A binder to this DUF1127 domain-containing protein from an unclassified Mesorhizobium faces a mixed chemical problem. The largely helical site interleaves hydrophobic side chains with acidic and basic ones, so covering the former risks burying the latter without partners. All structures and outcomes here come from computation, not measurement.

Target sequence: MLAIVREEQPAAPLRHERNPVMFDNLVSRARASMAKRRHYNRLIAEIENLSSRDLADLRADRSEMLYQIHKQIYG

Starting antibody Fv: VH: EVQLQESGPGLAKPSQTLSLTCSVTGSSVTSKYWNWIRKFPGNKLEYMGYIDDDGSTSYNPSLKSQISITRDTSKNHYYLQLNSVTTEDTATYYCARGLGLSLPQNVWGTGTTVTVSS VL: DIVLTQSPASLPVSLGQRATISCRASKSSEEISELSMHWYQQKPGQPPKPLIYLAMFLDSGVPARFSGSGSGTDFTLNIHPVEEEDAATYYCQHSYDNSFTFGGGTKLEIK

Numbering is sequential along each chain. HC and LC mark the antibody's heavy and light chains, and unmarked residues belong to the target. Initially, HC K32 and R97 form salt bridges with D54 and D57, CDR-H3 lies against R42, L43, E46 and L50, and the LC reaches H39 and the helix around M65. Each round mutates the template, the best design so far.

## Round 1

Under LC E34->D and LC F57->L, the interface is predicted to become neither stronger nor weaker. The shorter acid in CDR-L1 keeps its salt bridge to K36, and leucine in CDR-L2 covers E64, M65 and Q68 as phenylalanine does. Conserved chemistry probably explains the tie, and the template stands.

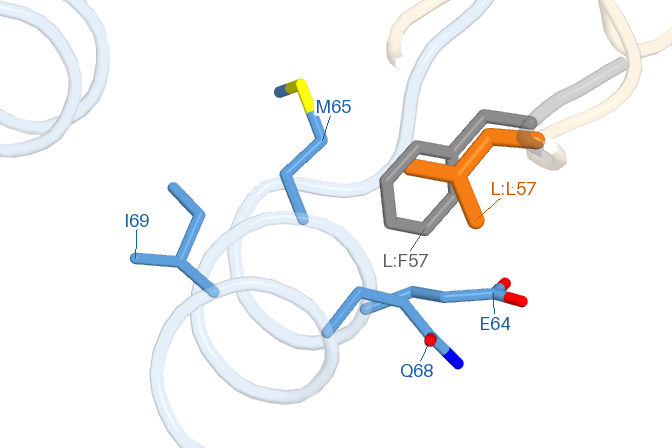
LC F57->L beside E64, M65, Q68 and I69, with the old side chain gray, the new one orange and target residues blue. Each close-up shows one of several predicted models, with close polar atoms joined by dashes; the text goes by what most predictions agree on, which may be fewer bonds.

## Round 2

Modelling HC L101->V, HC S102->P and LC E31->Q indicates impaired binding, although no reliable pose emerges. In the template, both HC residues hydrogen-bond to E46 through their backbones, while LC E31 only grazes A32. Proline lacks an amide hydrogen and could disrupt this arrangement, but that remains conjecture.

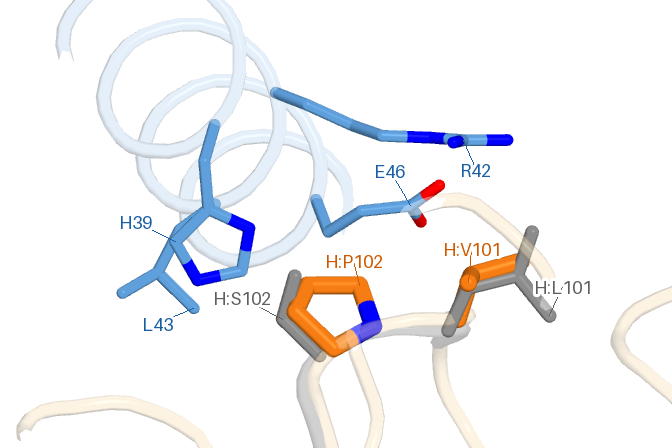
HC S102->P and HC L101->V near H39, R42, L43 and E46.

## Round 3

The variant with HC L99->M and HC G100->W is expected to associate less readily than the template. Methionine loses L50, which tryptophan takes up along with E46. The pose shifts and HC L101 loses both R42 and E46, suggesting that the added bulk displaces CDR-H3.

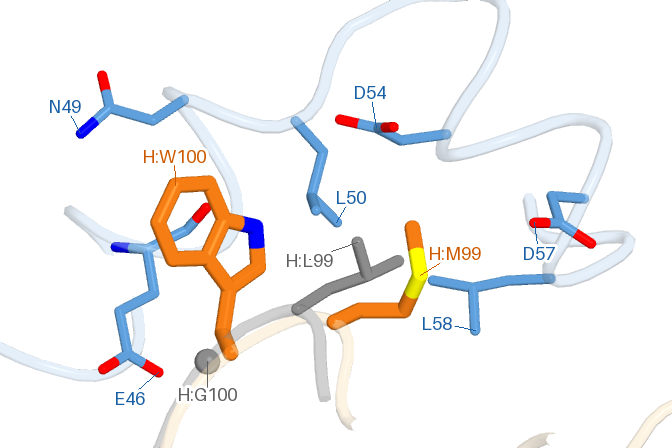
HC L99->M and HC G100->W near E46, L50, D54 and L58.

## Round 4

With HC L101->S and LC S95->N, predicted interface strength holds roughly level. Serine gives up packing on R42 but keeps the backbone bond to E46 and adds another hydrogen bond to it, perhaps in compensation. HC S102 loses L43, and the CDR-L3 asparagine merely brushes R42. The template is unchanged.

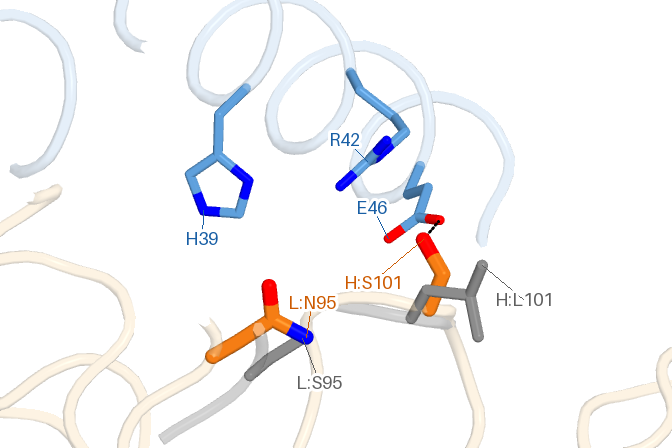
HC L101->S and LC S95->N near H39, R42 and E46.

## Round 5

For HC S102->Y and LC S36->G, the model returns improved binding. Tyrosine surrenders serine's side-chain bond to E46 but keeps the backbone bond, spreads across H39, R42, L43 and E46, and hydrogen-bonds to H39. Glycine drops the LC's own bond to H39, so the pair may work by handing that partner to a residue that covers more surface. Both mutations enter the template.

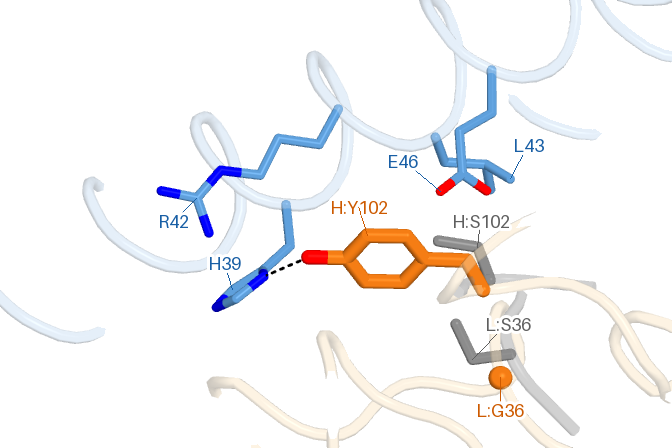
HC S102->Y and LC S36->G beside H39, R42, L43 and E46.

## Round 6

The variant carrying LC D59->A, LC S60->V and LC F100->Y is predicted to associate more readily. CDR-L2 positions 59 and 60 previously only skim the target. Now alanine's backbone bonds to R59, valine packs against D57, L58 and R59, and LC L58 also meets R59. Removing an acid near D57 and adding nonpolar surface plausibly allow a closer fit. LC position 100 makes no lasting contact either way. All three carry forward.

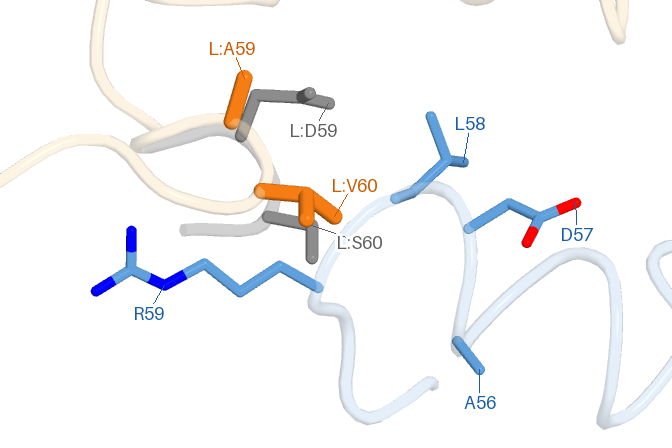
LC S60->V and LC D59->A beside A56, D57, L58 and R59.

## Round 7

Under HC Y102->W, LC E34->V and LC Y53->W, the computed interface becomes much weaker. Both tryptophans keep their packing but lose tyrosine's hydrogen bonds, to H39 and the L58 backbone respectively, which suggests that the hydroxyls matter. Valine scarcely reaches I73, and the salt bridge from HC R97 to D57 disappears.

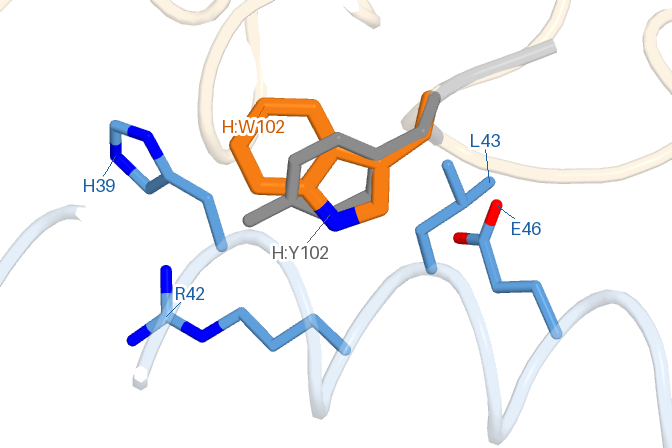
HC Y102->W near H39, R42, L43 and E46.

## Round 8

Modelling HC G100->Y, HC L103->E and LC V60->I gives severely impaired binding. The new tyrosine covers a broad patch including L43, I47 and L50, but HC Y102 loses its bonds to H39 and E46, again suggesting crowding. Glutamate puts a charge against hydrophobic L58, and isoleucine retains only R59.

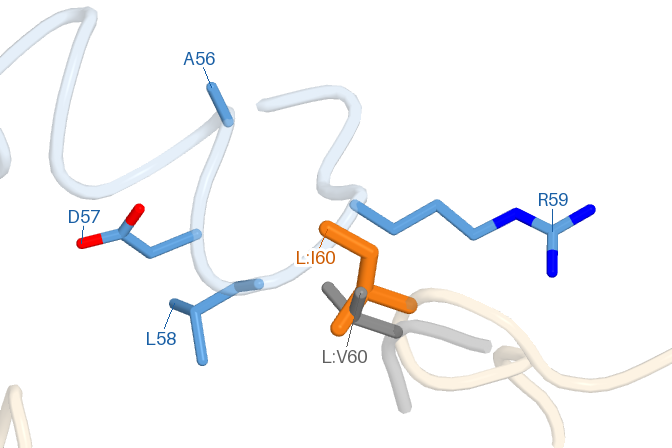
LC V60->I beside A56, D57, L58 and R59.

## Round 9

With HC L99->W, HC L101->F and LC F57->Q, association is expected to be far less favorable. Tryptophan adds packing and a hydrogen bond to D54, while phenylalanine keeps the backbone bond to E46. Glutamine loses I69 but bonds to the M65 backbone. LC contacts with R59, Q68 and I73 lapse elsewhere, yet these exchanges do not clearly explain so large a decline.

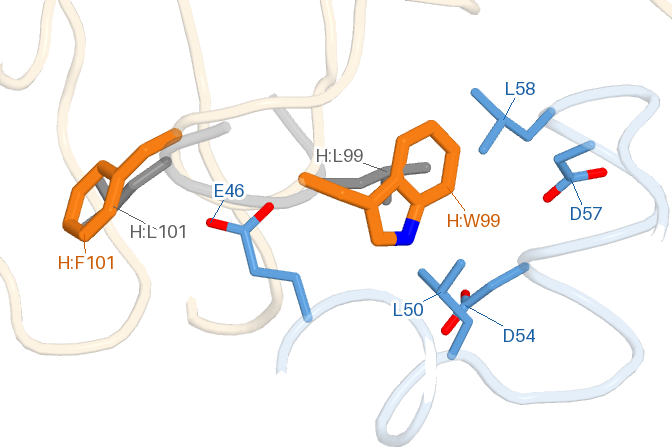
HC L99->W and HC L101->F near E46, L50, D54 and D57.

## Round 10

Under HC L101->I, HC Y102->L and LC L35->E, the predicted interface weakens. Both HC backbone bonds to E46 survive, but leucine no longer engages H39. In CDR-L1, glutamate trades I69 for L43 and stays against I73, probably a costly setting for a charge.

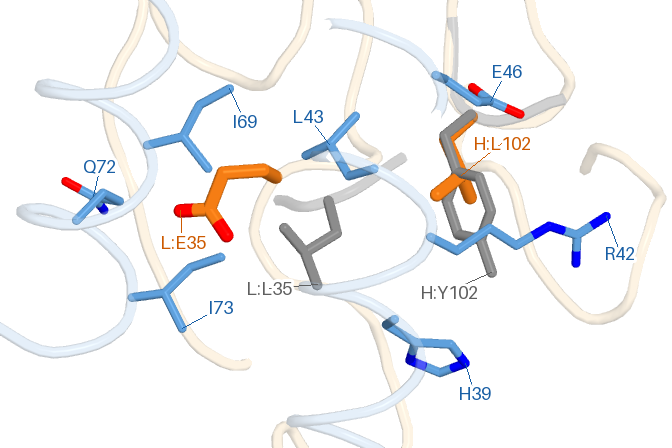
HC Y102->L and LC L35->E with H39, L43, E46, I69 and I73.

## Round 11

The model reports greatly impaired binding for HC K32->G, HC N106->F and LC A59->D. Glycine removes the CDR-H1 salt bridge to D54, and restoring aspartate coincides with loss of the backbone bond to R59. Phenylalanine finds no partner where asparagine grazed D57. The two lost polar anchors are likely contributors.

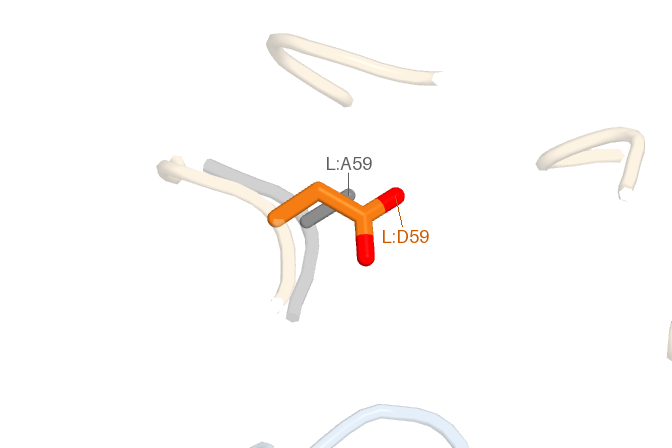
LC A59->D, with no target residue near enough to draw.

## Round 12

The variant with HC L101->P, LC L58->I and LC V60->F is predicted to associate less readily. Proline touches E46 but loses the backbone bond. Isoleucine withdraws from R59, phenylalanine abandons D57 and L58, and LC A59 loses its bond, suggesting that CDR-L2 fits only certain shapes.

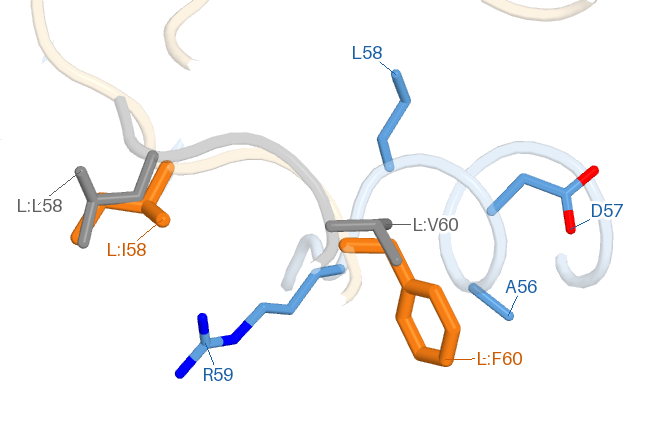
LC V60->F and LC L58->I beside D57, L58 and R59.

## Round 13

Under HC K32->R, LC M56->Y and LC F57->W, the modelled interface weakens sharply. Arginine preserves the D54 salt bridge and adds a bond to the N49 backbone. Both larger aromatics, however, lose Q68 and I69, and LC L58 and A59 release R59. Bulk may be pushing CDR-L2 out of position.

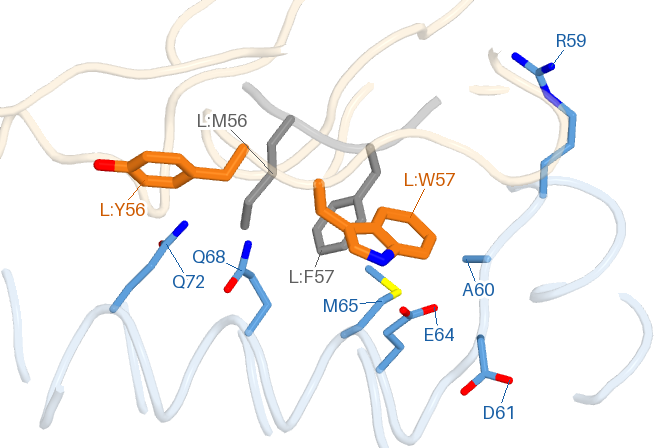
LC F57->W and LC M56->Y near A60, E64, M65, Q68 and Q72.

## Round 14

For HC Y102->S and LC F57->G, computed binding is heavily impaired. Serine hydrogen-bonds to R42 and E46 but leaves H39, while glycine vacates M65, Q68 and I69. The new polar contacts apparently cannot replace the surface that the two rings cover.

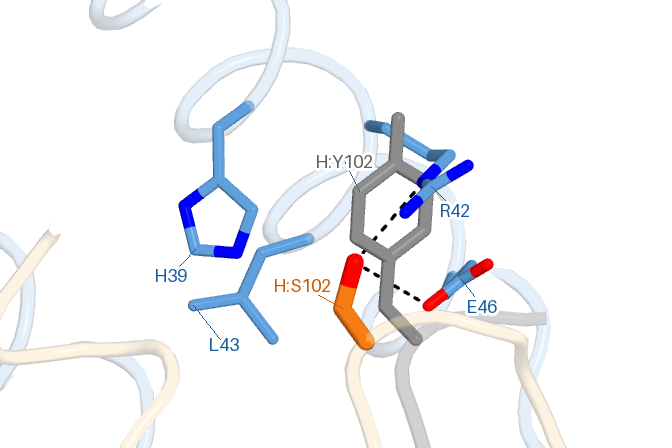
HC Y102->S near H39, R42, L43 and E46.

## Round 15

The variant bearing HC L99->F, LC A59->Y and LC V60->F is expected to associate far less readily. HC F99 gains L50, but LC Y59 swaps its backbone bond to R59 for packing on L58, and LC F60 touches only R59. LC L58 and V62 also lose R59, consistent with overcrowding in CDR-L2.

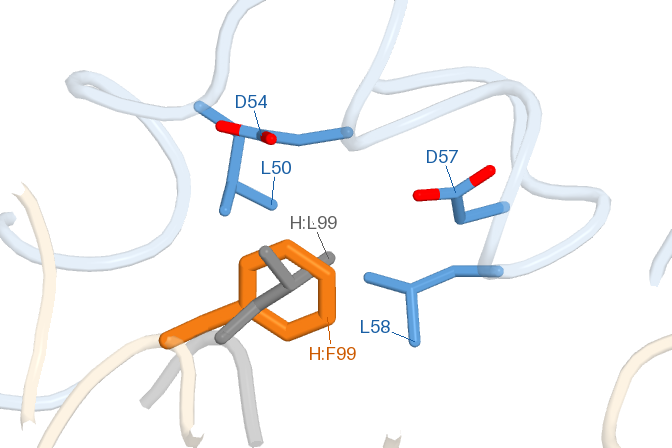
HC L99->F near L50, D54, D57 and L58.

## Round 16

Under HC G26->E, HC L103->F and LC I32->P, predicted interface strength is essentially unchanged. Phenylalanine exchanges L50 for L43, I47 and L58, an apparently even hydrophobic trade. Proline picks up H39, and glutamate makes no stable contact. The template stays.

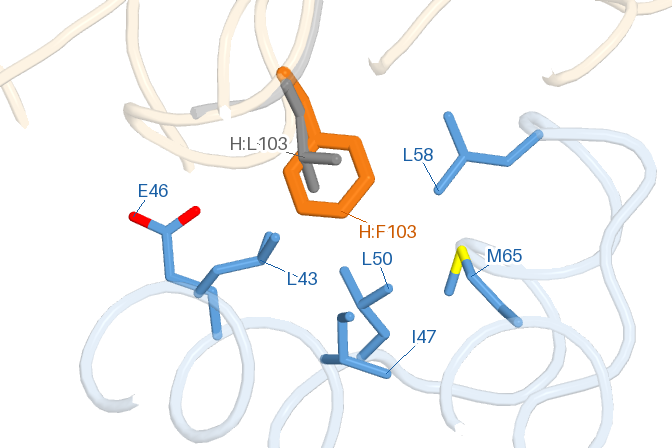
HC L103->F among L43, I47, L50 and L58.

## Round 17

Modelling HC L99->M, HC L103->A and LC Y96->F yields strongly impaired binding. Methionine loses L58 and alanine loses L50, while phenylalanine gains H39. HC R97 parts from D57 and LC Y53 from L58, so reduced hydrophobic packing may loosen neighboring anchors.

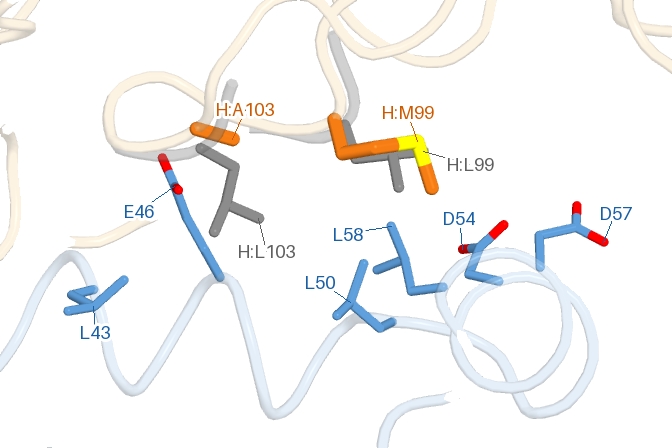
HC L99->M and HC L103->A near E46, L50, D54 and L58.

## What the target favors

The best design is the round 6 template, combining HC S102->Y with LC S36->G, D59->A, S60->V and F100->Y. Its modelled interface is confident, and its predicted binding far exceeds that of the starting antibody.

Final sequence: VH: EVQLQESGPGLAKPSQTLSLTCSVTGSSVTSKYWNWIRKFPGNKLEYMGYIDDDGSTSYNPSLKSQISITRDTSKNHYYLQLNSVTTEDTATYYCARGLGLYLPQNVWGTGTTVTVSS VL: DIVLTQSPASLPVSLGQRATISCRASKSSEEISELGMHWYQQKPGQPPKPLIYLAMFLAVGVPARFSGSGSGTDFTLNIHPVEEEDAATYYCQHSYDNSYTFGGGTKLEIK

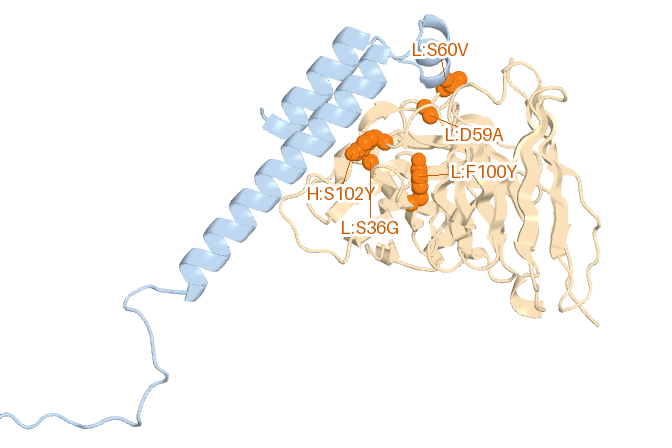
The final complex, with the target pale blue, the binder pale orange and side chains that differ from the start as orange spheres.

Mutations are always tested in groups, so individual preferences are inferences. The predictions favor tyrosine at HC 102, covering H39, R42 and L43 and hydrogen-bonding to H39, with the HC 101 and 102 backbones available to E46. Basic residues at HC 32 and 97 pair with D54 and D57. Hydrophobic L50 and L58 suit leucines at HC 99 and 103, with phenylalanine tolerated at the latter.

On the LC, the predictions favor compact nonpolar residues at 59 and 60 against the D57 to R59 stretch, supported by LC Y53 and L58. Hydrophobic side chains at LC 35, 56 and 57 cover the helix from M65 to I73.

They disfavor bulk at HC 100, aromatics at LC 59 or 60, acids at HC 103 or LC 35 and 59, proline at HC 101 or 102, and extra contacts gained at the expense of existing anchors.